The target is an HPF/RaiA family ribosome-associated protein from Actinomycetes, and the sequence used here may be only one domain of it. Proteins of this family bind ribosomes and are linked to ribosome hibernation.

Target sequence: MNQPVDADTVRLGGGFSDSDRPLIADTLSQLLSRIATSDRVWELELSVKDRESPGQRVTLEAWVGGKDRLVATSDEQDLRAALNDVGADLLRQFTKARDRRTPKANRRRRDSIRGG

The binding site lies mostly on helical parts of the target. One stretch supplies Asp26, Thr27, Gln30, Leu31 and Arg34; another, from Arg80 to Asp99, includes Asn84, Asp85, Ala88, Asp89, Leu91, Arg92, Thr95 and Lys96. Glu76 and Asn106 add loop positions. The surface therefore mixes greasy patches with charges of both signs.

The binder is a minibinder of 87 residues, whose helices 1 and 2 face this site. Structures and outcomes alike are computed from modelled interfaces; no experiment has tested them.

Starting design: NKLGRKLTKKELTDLINSAQYDAIEEFAEEGEDIDEVMEVAKSMKNILNNGAPSDIVSVEFLYKGVKKLDPKEKKIALKLIEKIAAQ

Structure prediction before any mutation:
């Protein structure tokens, strides 16, 4: 098995430790499996401020293609909900960035929209 | 497949999340509103976690709950439920 991003390769910033790996796998595995189909090296970093307290904020950062940085944050008070939130948000951002740079149809839709 | 399928809240939450991820990719491919998928999935999880009387629920519980959403959100929610039921 190669070393694409998965729950074990997510870098843990502040507020998370290795004991959280099962929680991370449980909440982010769907994101990880979908971005792993991209044939680029990803680096992901997950952190949380004020964990399980008022003001909790989860941050998930992704580095794509050497220079693209995607950042998702969530203020959901339930930690599991916050993790699911940043996972879906990061996929949303990843898919928008991919569509703007899609190799198969690089500019056709943009011309049509601007021409309207 | 079967709306009567009984699941724990966690299992159904996992299915909602999986369906959300599929819908994000599908809507992105079609140029549809991905942000609305995000909001609808959150609403469905709220319906499940705040409305269900026990830890064991059915997909039909979600189906009944999403009927209260406005028409745009309901359309997306029903698509997510179709994806869940297909599992």
């Amino acid at each position: 098995m190669n070393q694409p991003v998965d729950a074990d390769t997510v870098r843990l910033g502040g507020g998370f430790s290795d004991s959280d790996r099962p929680l991370i796998a449980d909440t982010l595995s769907q994101l990880l499996s979908r971005i792993a189909t991209s044939d680029r090296v990803w680096e992901l970093e997950l952190s949380v401020k004020d964990r399980e307290s008022p003001g909790q904020r989860v941050t998930l950062e992704a580095w794509v293609g050497g220079k693209d940085r995607l950042v998702a944050t969530s203020d959901e008070q339930d930690l599991r909900a916050a993790l699911n939130d940043v996972g879906a948000d990061l996929l949303r951002q990843f898919t928008k960035a991919r569509d703007r740079r899609t190799p198969k149809a690089n500019r056709r839709r943009r011309d049509s929209i601007r021409g309207g | 497949n079967k709306l009567g399928r009984k699941l724990t809240k966690k299992e159904l939450t996992d299915l909602i999340n999986s369906a959300q991820y599929d819908a994000i990719e599908e809507f992105a491919e079609e140029g549809e509103d991905i942000d609305e998928v995000m909001e609808v999935a959150k609403s469905m999880k709220n319906i499940l976690n705040n409305g269900a009387p026990s830890d064991i629920v059915s997909v039909e519980f979600l189906y009944k709950g999403v009927k209260k959403l406005d028409p745009k959100e309901k359309k997306i929610a029903l698509k997510l439920i179709e994806k869940i039921a297909a599992q």

Each trial mutates the best design so far, called the template.

## Trial 1: positions 34 and 35

On helix 2 of the binder, isoleucine 34 to histidine is combined with aspartate 35 to tryptophan. How does the pair affect predicted binding?

Result: The pair is predicted to bind much more weakly, so the starting design remains the template. There, the binder's Ile34 packs against the target's Arg92, and its Asp35 forms salt bridges with the target's Arg92 and Lys96. The mutant has no reliable modelled pose, so its new contacts cannot be described. Losing a negative charge between two positive ones probably contributes, but the pair does not separate the two mutations.

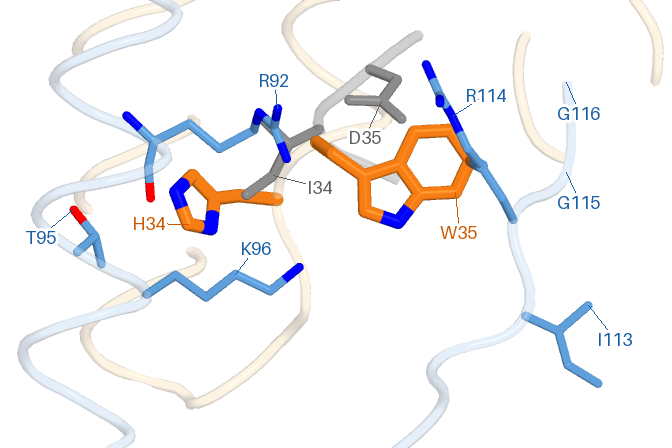
Close-up of isoleucine 34 to histidine and aspartate 35 to tryptophan, near the target's Arg92, Thr95 and Lys96, with old side chains gray, new ones orange and target residues blue. Throughout, dashed lines are the polar contacts of just the one model drawn; a bond that most other predictions lack is treated as absent in the text.

## Trial 2: position 34

Now isoleucine 34 changes alone, to glutamine. Does a polar side chain suit this spot on helix 2?

Result: Predicted binding is improved, and this design becomes the template. The binder's Ile34 touches only the target's Arg92, whereas Gln34 packs against Arg92 and Lys96 and hydrogen-bonds to Thr95. A polar side chain probably fits these polar neighbors better. Elsewhere, the binder's Ile24 now also packs on the target's Arg92, and Lys42 pairs with Glu76.

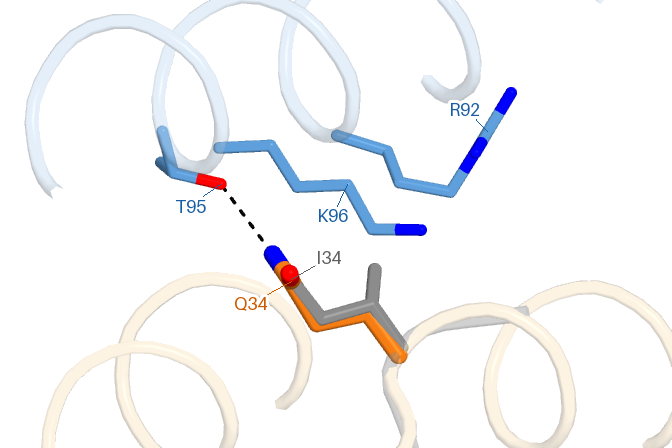
Close-up of isoleucine 34 to glutamine, with the target's Arg92, Thr95 and Lys96.

## Trial 3: positions 18 and 24

Two helix 1 residues each become slightly smaller: serine 18 to alanine and isoleucine 24 to valine. Can the interface absorb both?

Result: Predicted affinity is far lower, and the template stands. In it, the binder's Ser18 hydrogen-bonds to the target's Gln30, while Ile24 packs on Ala88, Leu91 and Arg92. The mutations remove a hydroxyl and trim a greasy side chain, which may weaken both contacts. Such small changes do not clearly account for so large a drop, and the mutant's pose is too uncertain to help.

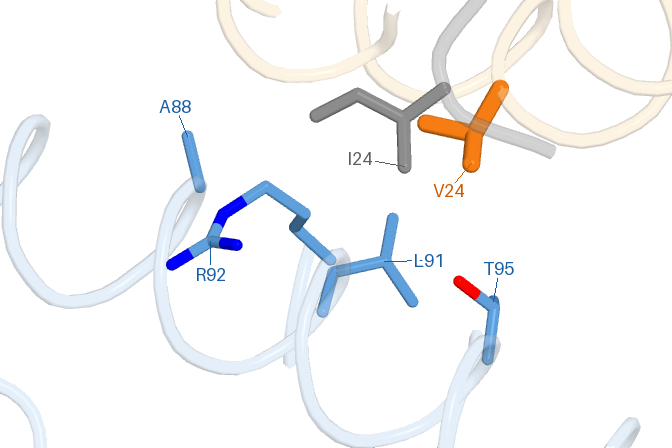
Close-up of isoleucine 24 to valine, laid onto the earlier design's pose, with the target's Ala88, Leu91, Arg92 and Thr95.

## Trial 4: positions 10 and 20

Lysine 10 to proline and glutamine 20 to leucine are made together on helix 1. What happens to the prediction?

Result: The predicted effect is strongly negative, so nothing is carried forward. In the template, the binder's Lys10 forms a salt bridge with the target's Asp26, despite sitting near the like-charged Arg80, and Gln20 packs on Ala88. Proline cannot replace lysine's charge and tends to disrupt helices, a likely part of the problem. The share due to leucine 20 is unknown, as the model finds no dependable pose.

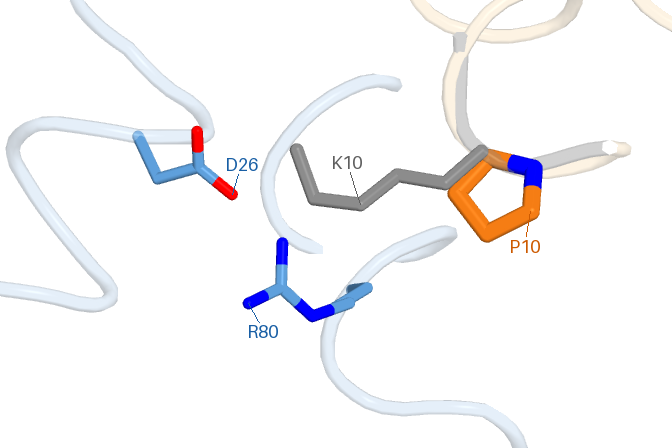
Close-up of lysine 10 to proline, laid onto the earlier design's pose, with the target's Asp26 and Arg80.

## Trial 5: positions 10, 24 and 34

Three mutations arrive at once: lysine 10 to serine and isoleucine 24 to proline on helix 1, and glutamine 34 to arginine on helix 2. Is the combination tolerated?

Result: It is predicted to bind much more weakly, and the template is kept. At stake are the binder's Lys10 salt bridge with the target's Asp26, Ile24's packing on Ala88, Leu91 and Arg92, and Gln34's contacts with Arg92, Thr95 and Lys96. Arginine 34 would put positive charge beside two positive target residues, a plausible source of repulsion. No trustworthy pose emerges, and the three effects remain entangled.

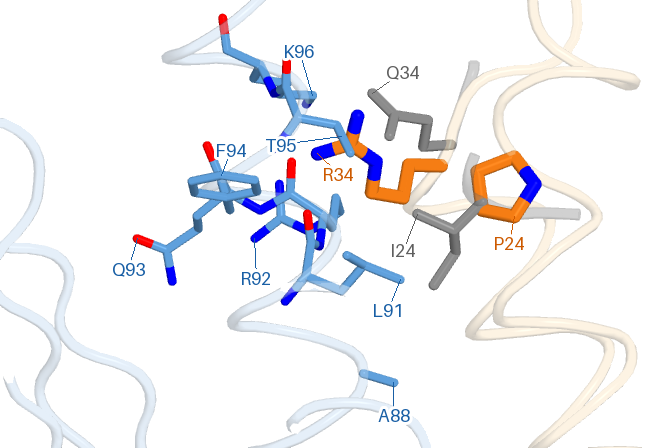
Close-up of glutamine 34 to arginine and isoleucine 24 to proline, laid onto the earlier design's pose, with the target's Ala88, Leu91, Arg92, Thr95 and Lys96.

## Trial 6: position 38

Methionine 38, on helix 2, is changed to isoleucine. Does swapping one greasy side chain for another matter?

Result: Predicted binding is essentially unchanged, so the template stays as it is. The binder's Met38 packs on the target's Ala88, Asp89 and Arg92; Ile38 keeps Ala88 and Arg92 but not Asp89. The hydrogen bond from the binder's Ser18 to Gln30 also disappears. Retained greasy character probably preserves most of what this position offers.

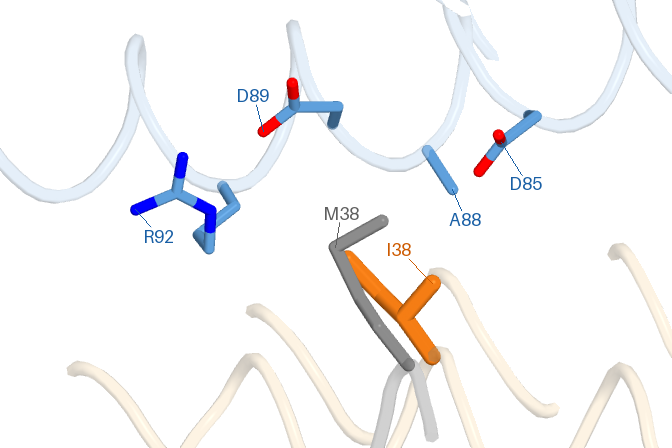
Close-up of methionine 38 to isoleucine, with the target's Asp85, Ala88, Asp89 and Arg92.

## Trial 7: positions 42 and 45

Further along helix 2, lysine 42 to valine is paired with lysine 45 to leucine. What does replacing two charges with greasy side chains do?

Result: The model predicts a large loss, and the pair is dropped. The template's Lys42 forms a salt bridge with the target's Glu76, while Lys45 only grazes Asn84. Valine cannot make that charge pairing, which may explain part of the loss. The mutant's bound arrangement is unresolved, and the two changes are not tested apart.

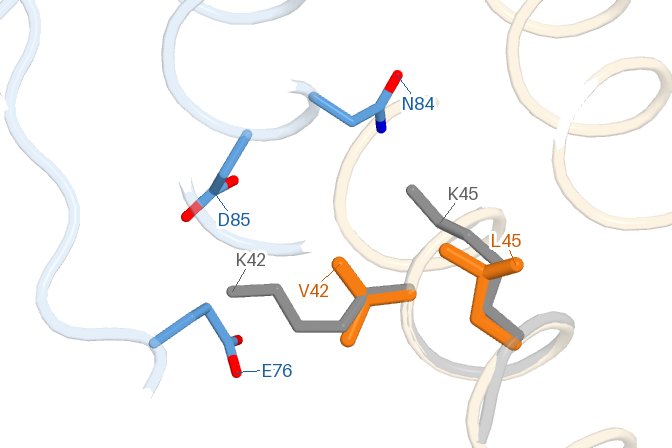
Close-up of lysine 42 to valine and lysine 45 to leucine, laid onto the earlier design's pose, with the target's Glu76, Asn84 and Asp85.

## Trial 8: positions 21, 29 and 35

Tyrosine 21 to aspartate and glutamate 29 to phenylalanine, both on helix 1, join aspartate 35 to leucine on helix 2. Does the new set work?

Result: Predicted affinity falls sharply, leaving the template in place. There, the binder's Tyr21 packs on the target's Gln30, Leu31, Arg34, Gly87, Ala88 and Leu91, and its side chain hydrogen-bonds to the backbone of Ala88. Asp35 bridges to Arg92 and Lys96; Glu29 has no steady target contact. Swapping a broad aromatic ring for a small charged group probably hurts, though the set cannot assign blame and yields no firm pose.

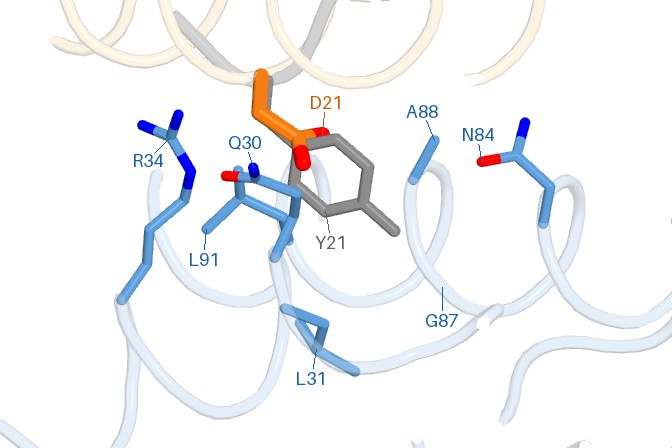
Close-up of tyrosine 21 to aspartate, laid onto the earlier design's pose, with the target's Gln30, Leu31, Arg34, Ala88 and Leu91.

## Trial 9: position 35

Aspartate 35 to tryptophan returns, this time alone and beside glutamine 34. Is it acceptable by itself?

Result: It is predicted to bind far more weakly, so Asp35 stays. The binder's Asp35 forms salt bridges with the target's Arg92 and Lys96, and tryptophan is large and uncharged. The missing negative charge is the likeliest reason, although the pose is not predicted with confidence. This single mutation is damaging without any partner.

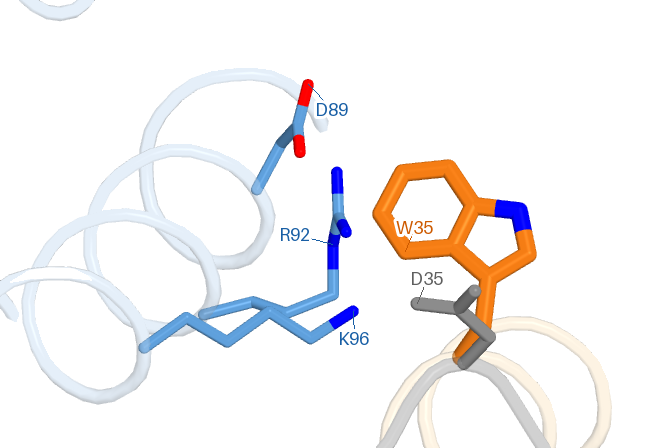
Close-up of aspartate 35 to tryptophan, laid onto the earlier design's pose, with the target's Asp89, Arg92 and Lys96.

## Trial 10: positions 10 and 20

On helix 1, lysine 10 to serine is combined with glutamine 20 to glutamate. How does the charge change register?

Result: There is a large predicted loss, and the template survives. Before mutation, the binder's Lys10 pairs with the target's Asp26, and Gln20 packs on Ala88. Serine has no charge to offer Asp26, a reasonable partial explanation. Whether glutamate 20 also does harm cannot be told, since the pair lacks a credible pose.

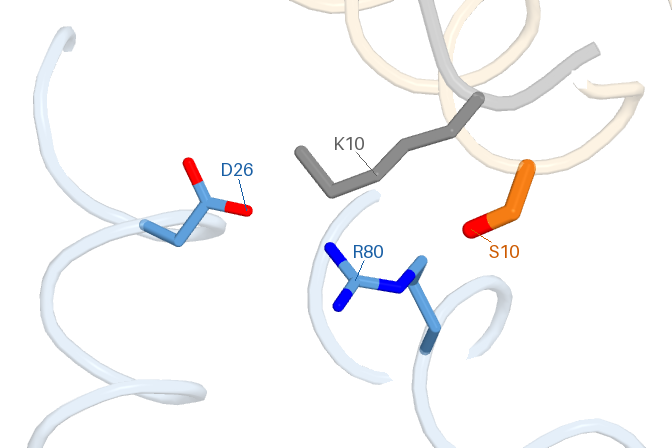
Close-up of lysine 10 to serine, with the target's Asp26 and Arg80.

## Trial 11: positions 10 and 21

Lysine 10 to alanine accompanies tyrosine 21 to tryptophan, again on helix 1. Can a larger aromatic ring serve here?

Result: Predicted binding is greatly reduced, and neither mutation is adopted. The template's Lys10 salt bridge with the target's Asp26 has no equivalent in alanine. Its Tyr21 fills a contact area around Leu31, Arg34 and Ala88, where bulkier tryptophan may fit poorly. With no settled pose and two mutations, tryptophan itself is not clearly at fault.

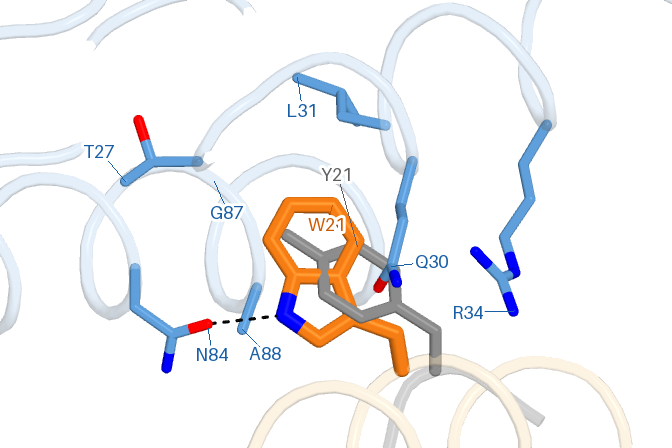
Close-up of tyrosine 21 to tryptophan, with the target's Gln30, Leu31, Arg34, Gly87 and Ala88.

## Trial 12: positions 17 and 29

Two more helix 1 residues change: asparagine 17 to glutamine and glutamate 29 to lysine. What is the combined effect?

Result: The pair brings a large predicted gain and becomes the template. The binder's Asn17 packs on and hydrogen-bonds to the target's Asn84; Gln17 keeps the packing, and its side chain now hydrogen-bonds to Asn84's backbone. Position 29 goes from no steady contact to a slight one with Asp99. Glutamine's longer reach and lysine's opposite charge to Asp99 may both help, but credit cannot be divided, and these modest contact changes do not fully explain the gain.

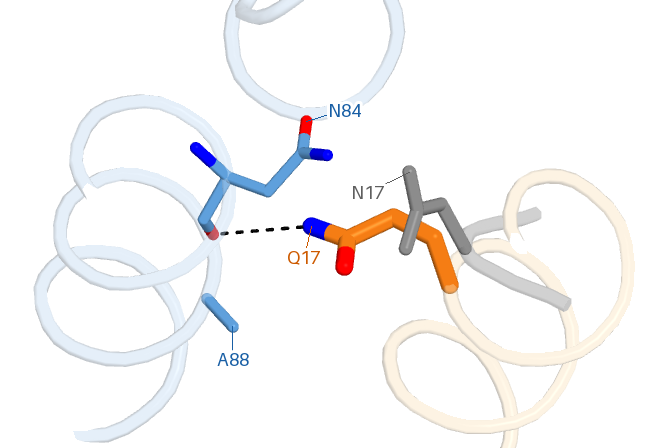
Close-up of asparagine 17 to glutamine, with the target's Asn84 and Ala88.

## Trial 13: positions 38, 60 and 69

Methionine 38 to isoleucine reappears on the new template, with glutamate 60 to serine on helix 3 and leucine 69 to phenylalanine in a loop. Does it fare as before?

Result: The trio is predicted to bind much more weakly and is not kept. Ile38 loses Met38's contact with the target's Asp89 but keeps Ala88 and Arg92, while the binder's Lys42 gains a salt bridge with Asp85. Positions 60 and 69 have no steady target contact before or after. The contacts do not explain the size of the loss, nor which mutation causes it.

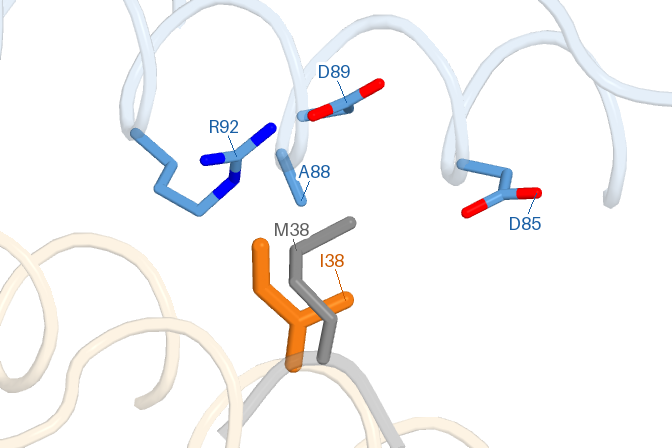
Close-up of methionine 38 to isoleucine, with the target's Asp85, Ala88, Asp89 and Arg92.

## Trial 14: position 25

Glutamate 25 to threonine is made alone on helix 1. How much does this residue matter?

Result: A great deal, by prediction: affinity is far lower, and the template is unchanged. The binder's Glu25 packs on the target's Arg34 and Leu91 and forms a salt bridge with Arg34. Thr25 only brushes both residues. Shorter and uncharged, it probably cannot replace that pairing, and a new salt bridge between the binder's Lys42 and Asp85 does not make up for it.

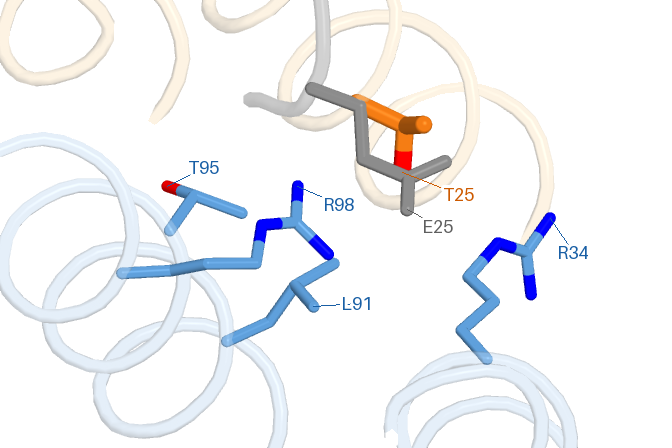
Close-up of glutamate 25 to threonine, with the target's Arg34, Leu91 and Thr95.

## Trial 15: position 21

Tyrosine 21 to lysine tests this helix 1 position alone. Can a long, charged chain stand in for an aromatic ring?

Result: The predicted effect is strongly negative, so tyrosine remains. In the template, the binder's Tyr21 packs on the target's Gln30, Leu31, Arg34, Gly87, Ala88 and Leu91. Lysine lacks the ring and brings positive charge near Arg34, a likely mismatch. Its pose is too uncertain to show what it touches instead.

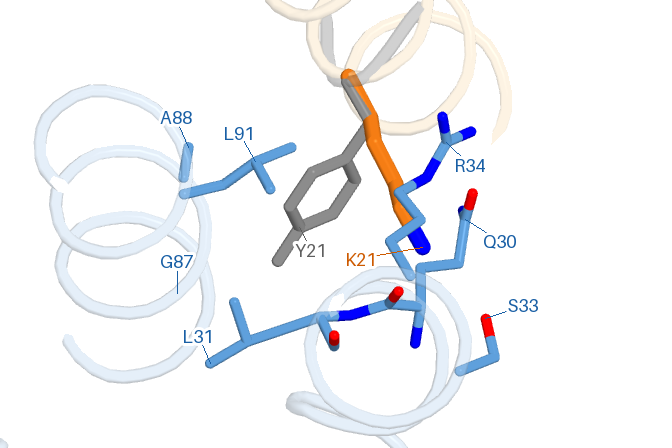
Close-up of tyrosine 21 to lysine, laid onto the earlier design's pose, with the target's Gln30, Leu31, Arg34, Ala88 and Leu91.

## Trial 16: position 21

The same residue is tested again: tyrosine 21 to proline, with nothing else altered. What does the model make of it?

Result: Predicted binding is again much reduced, and the template holds. Tyr21's broad packing, from the target's Gln30 to Leu91, is what the mutation puts at risk. Proline is smaller, not aromatic and poorly suited to the middle of a helix, so it probably damages both contact and shape. No confident complex is modelled.

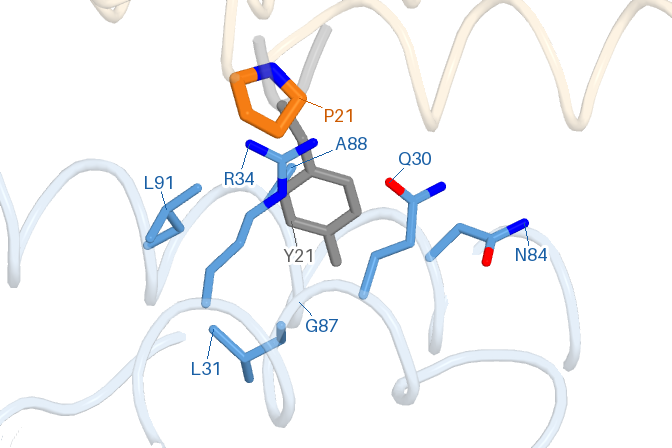
Close-up of tyrosine 21 to proline, laid onto the earlier design's pose, with the target's Gln30, Leu31, Arg34, Ala88 and Leu91.

## Trial 17: positions 21 and 42

Tyrosine 21 to phenylalanine keeps the ring but drops the hydroxyl; lysine 42 to methionine on helix 2 removes a charge. Is this gentler pair accepted?

Result: It is predicted to bind far more weakly, so both original residues stay. Phenylalanine could in principle keep much of Tyr21's packing, while methionine cannot keep the salt bridge between the binder's Lys42 and the target's Glu76. That lost pairing may matter, but the pair leaves the cause open and gives no dependable pose.

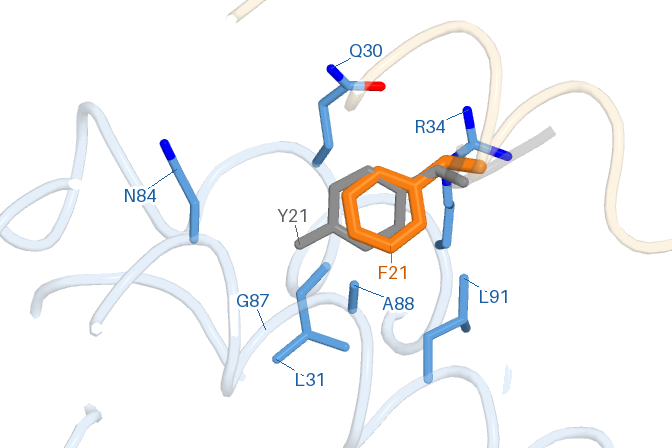
Close-up of tyrosine 21 to phenylalanine, laid onto the earlier design's pose, with the target's Gln30, Leu31, Arg34, Ala88 and Leu91.

## Trial 18: position 22

Aspartate 22 to tyrosine places an aromatic ring beside Tyr21 on helix 1. Does the site welcome it?

Result: The model predicts a large loss, and Asp22 is retained. The binder's Asp22 forms a salt bridge with the target's Arg34. Tyrosine is bulkier and normally uncharged, so losing that attraction is the probable reason. Where the new ring would settle is unclear.

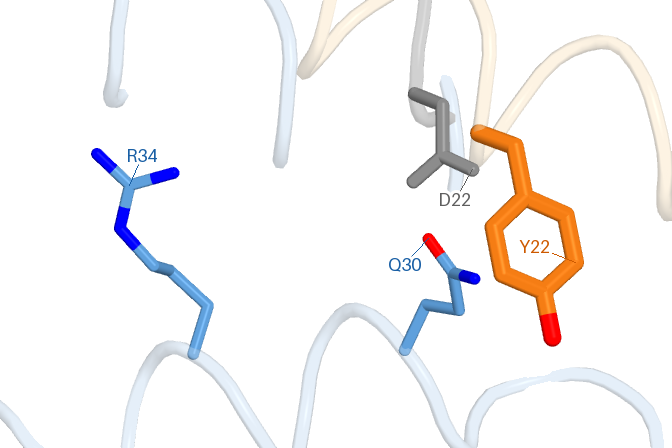
Close-up of aspartate 22 to tyrosine, with the target's Gln30 and Arg34.

## Trial 19: positions 15, 76 and 78

Leucine 15 to methionine on helix 1 is joined by isoleucine 76 to valine and leucine 78 to lysine on helix 4. Can residues like these shift the prediction?

Result: Yes, predicted binding is improved, and all three mutations enter the template. None of these positions has a steady target contact, before or after. The contacts therefore do not explain the gain, and the three contributions cannot be separated.

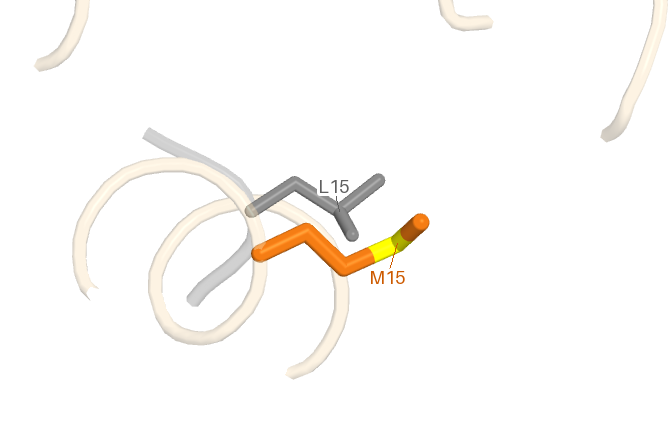
Close-up of leucine 15 to methionine, with no target residue close enough to be drawn.

## The best design

The best design overall is the one from trial 19. It carries leucine 15 to methionine, asparagine 17 to glutamine, glutamate 29 to lysine, isoleucine 34 to glutamine, isoleucine 76 to valine and leucine 78 to lysine. It is predicted to bind much more tightly than the starting design, with a confident modelled interface.

Final design: NKLGRKLTKKELTDMIQSAQYDAIEEFAKEGEDQDEVMEVAKSMKNILNNGAPSDIVSVEFLYKGVKKLDPKEKKVAKKLIEKIAAQ

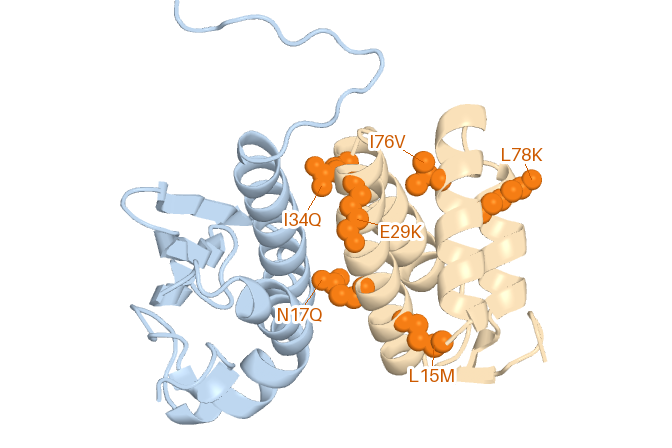
The whole final complex, with the target pale blue, the binder pale orange and the side chains that differ from the start shown as orange spheres.

## What this target wants from a binder

The predictions favor a binder whose helix 1 carries an aromatic anchor flanked by acids. Tyr21 sits over the target's Leu31, Ala88 and Leu91; lysine and proline each fail there alone, while aspartate, tryptophan and phenylalanine fail only in company, so their own effects are less certain. Asp22 and Glu25 both face the target's Arg34, and the single mutations tested there favor keeping the negative charge.

On helix 2, the predictions favor an acid at position 35, facing the target's Arg92, and glutamine at 34, near Arg92 and Thr95. Isoleucine 34 is predicted to be weaker than glutamine; histidine and arginine appear only in failed combinations. Position 38 seems to accept either methionine or isoleucine when changed alone, though isoleucine also appears in a losing trio.

Other preferences are tentative. Lys10 suits the target's Asp26, and every combination replacing it does poorly, but it is never changed alone. The same doubt covers Ser18, Gln20, Ile24 and Lys42; the final model lists no contact for Lys42. Glutamine 17 and lysine 29 arrive together in a strongly favored pair.

The predictions advise against removing acids that face the target's arginines, or putting proline or lysine in place of the central tyrosine. They also show that residues away from the interface can shift the outcome for reasons the contacts do not reveal.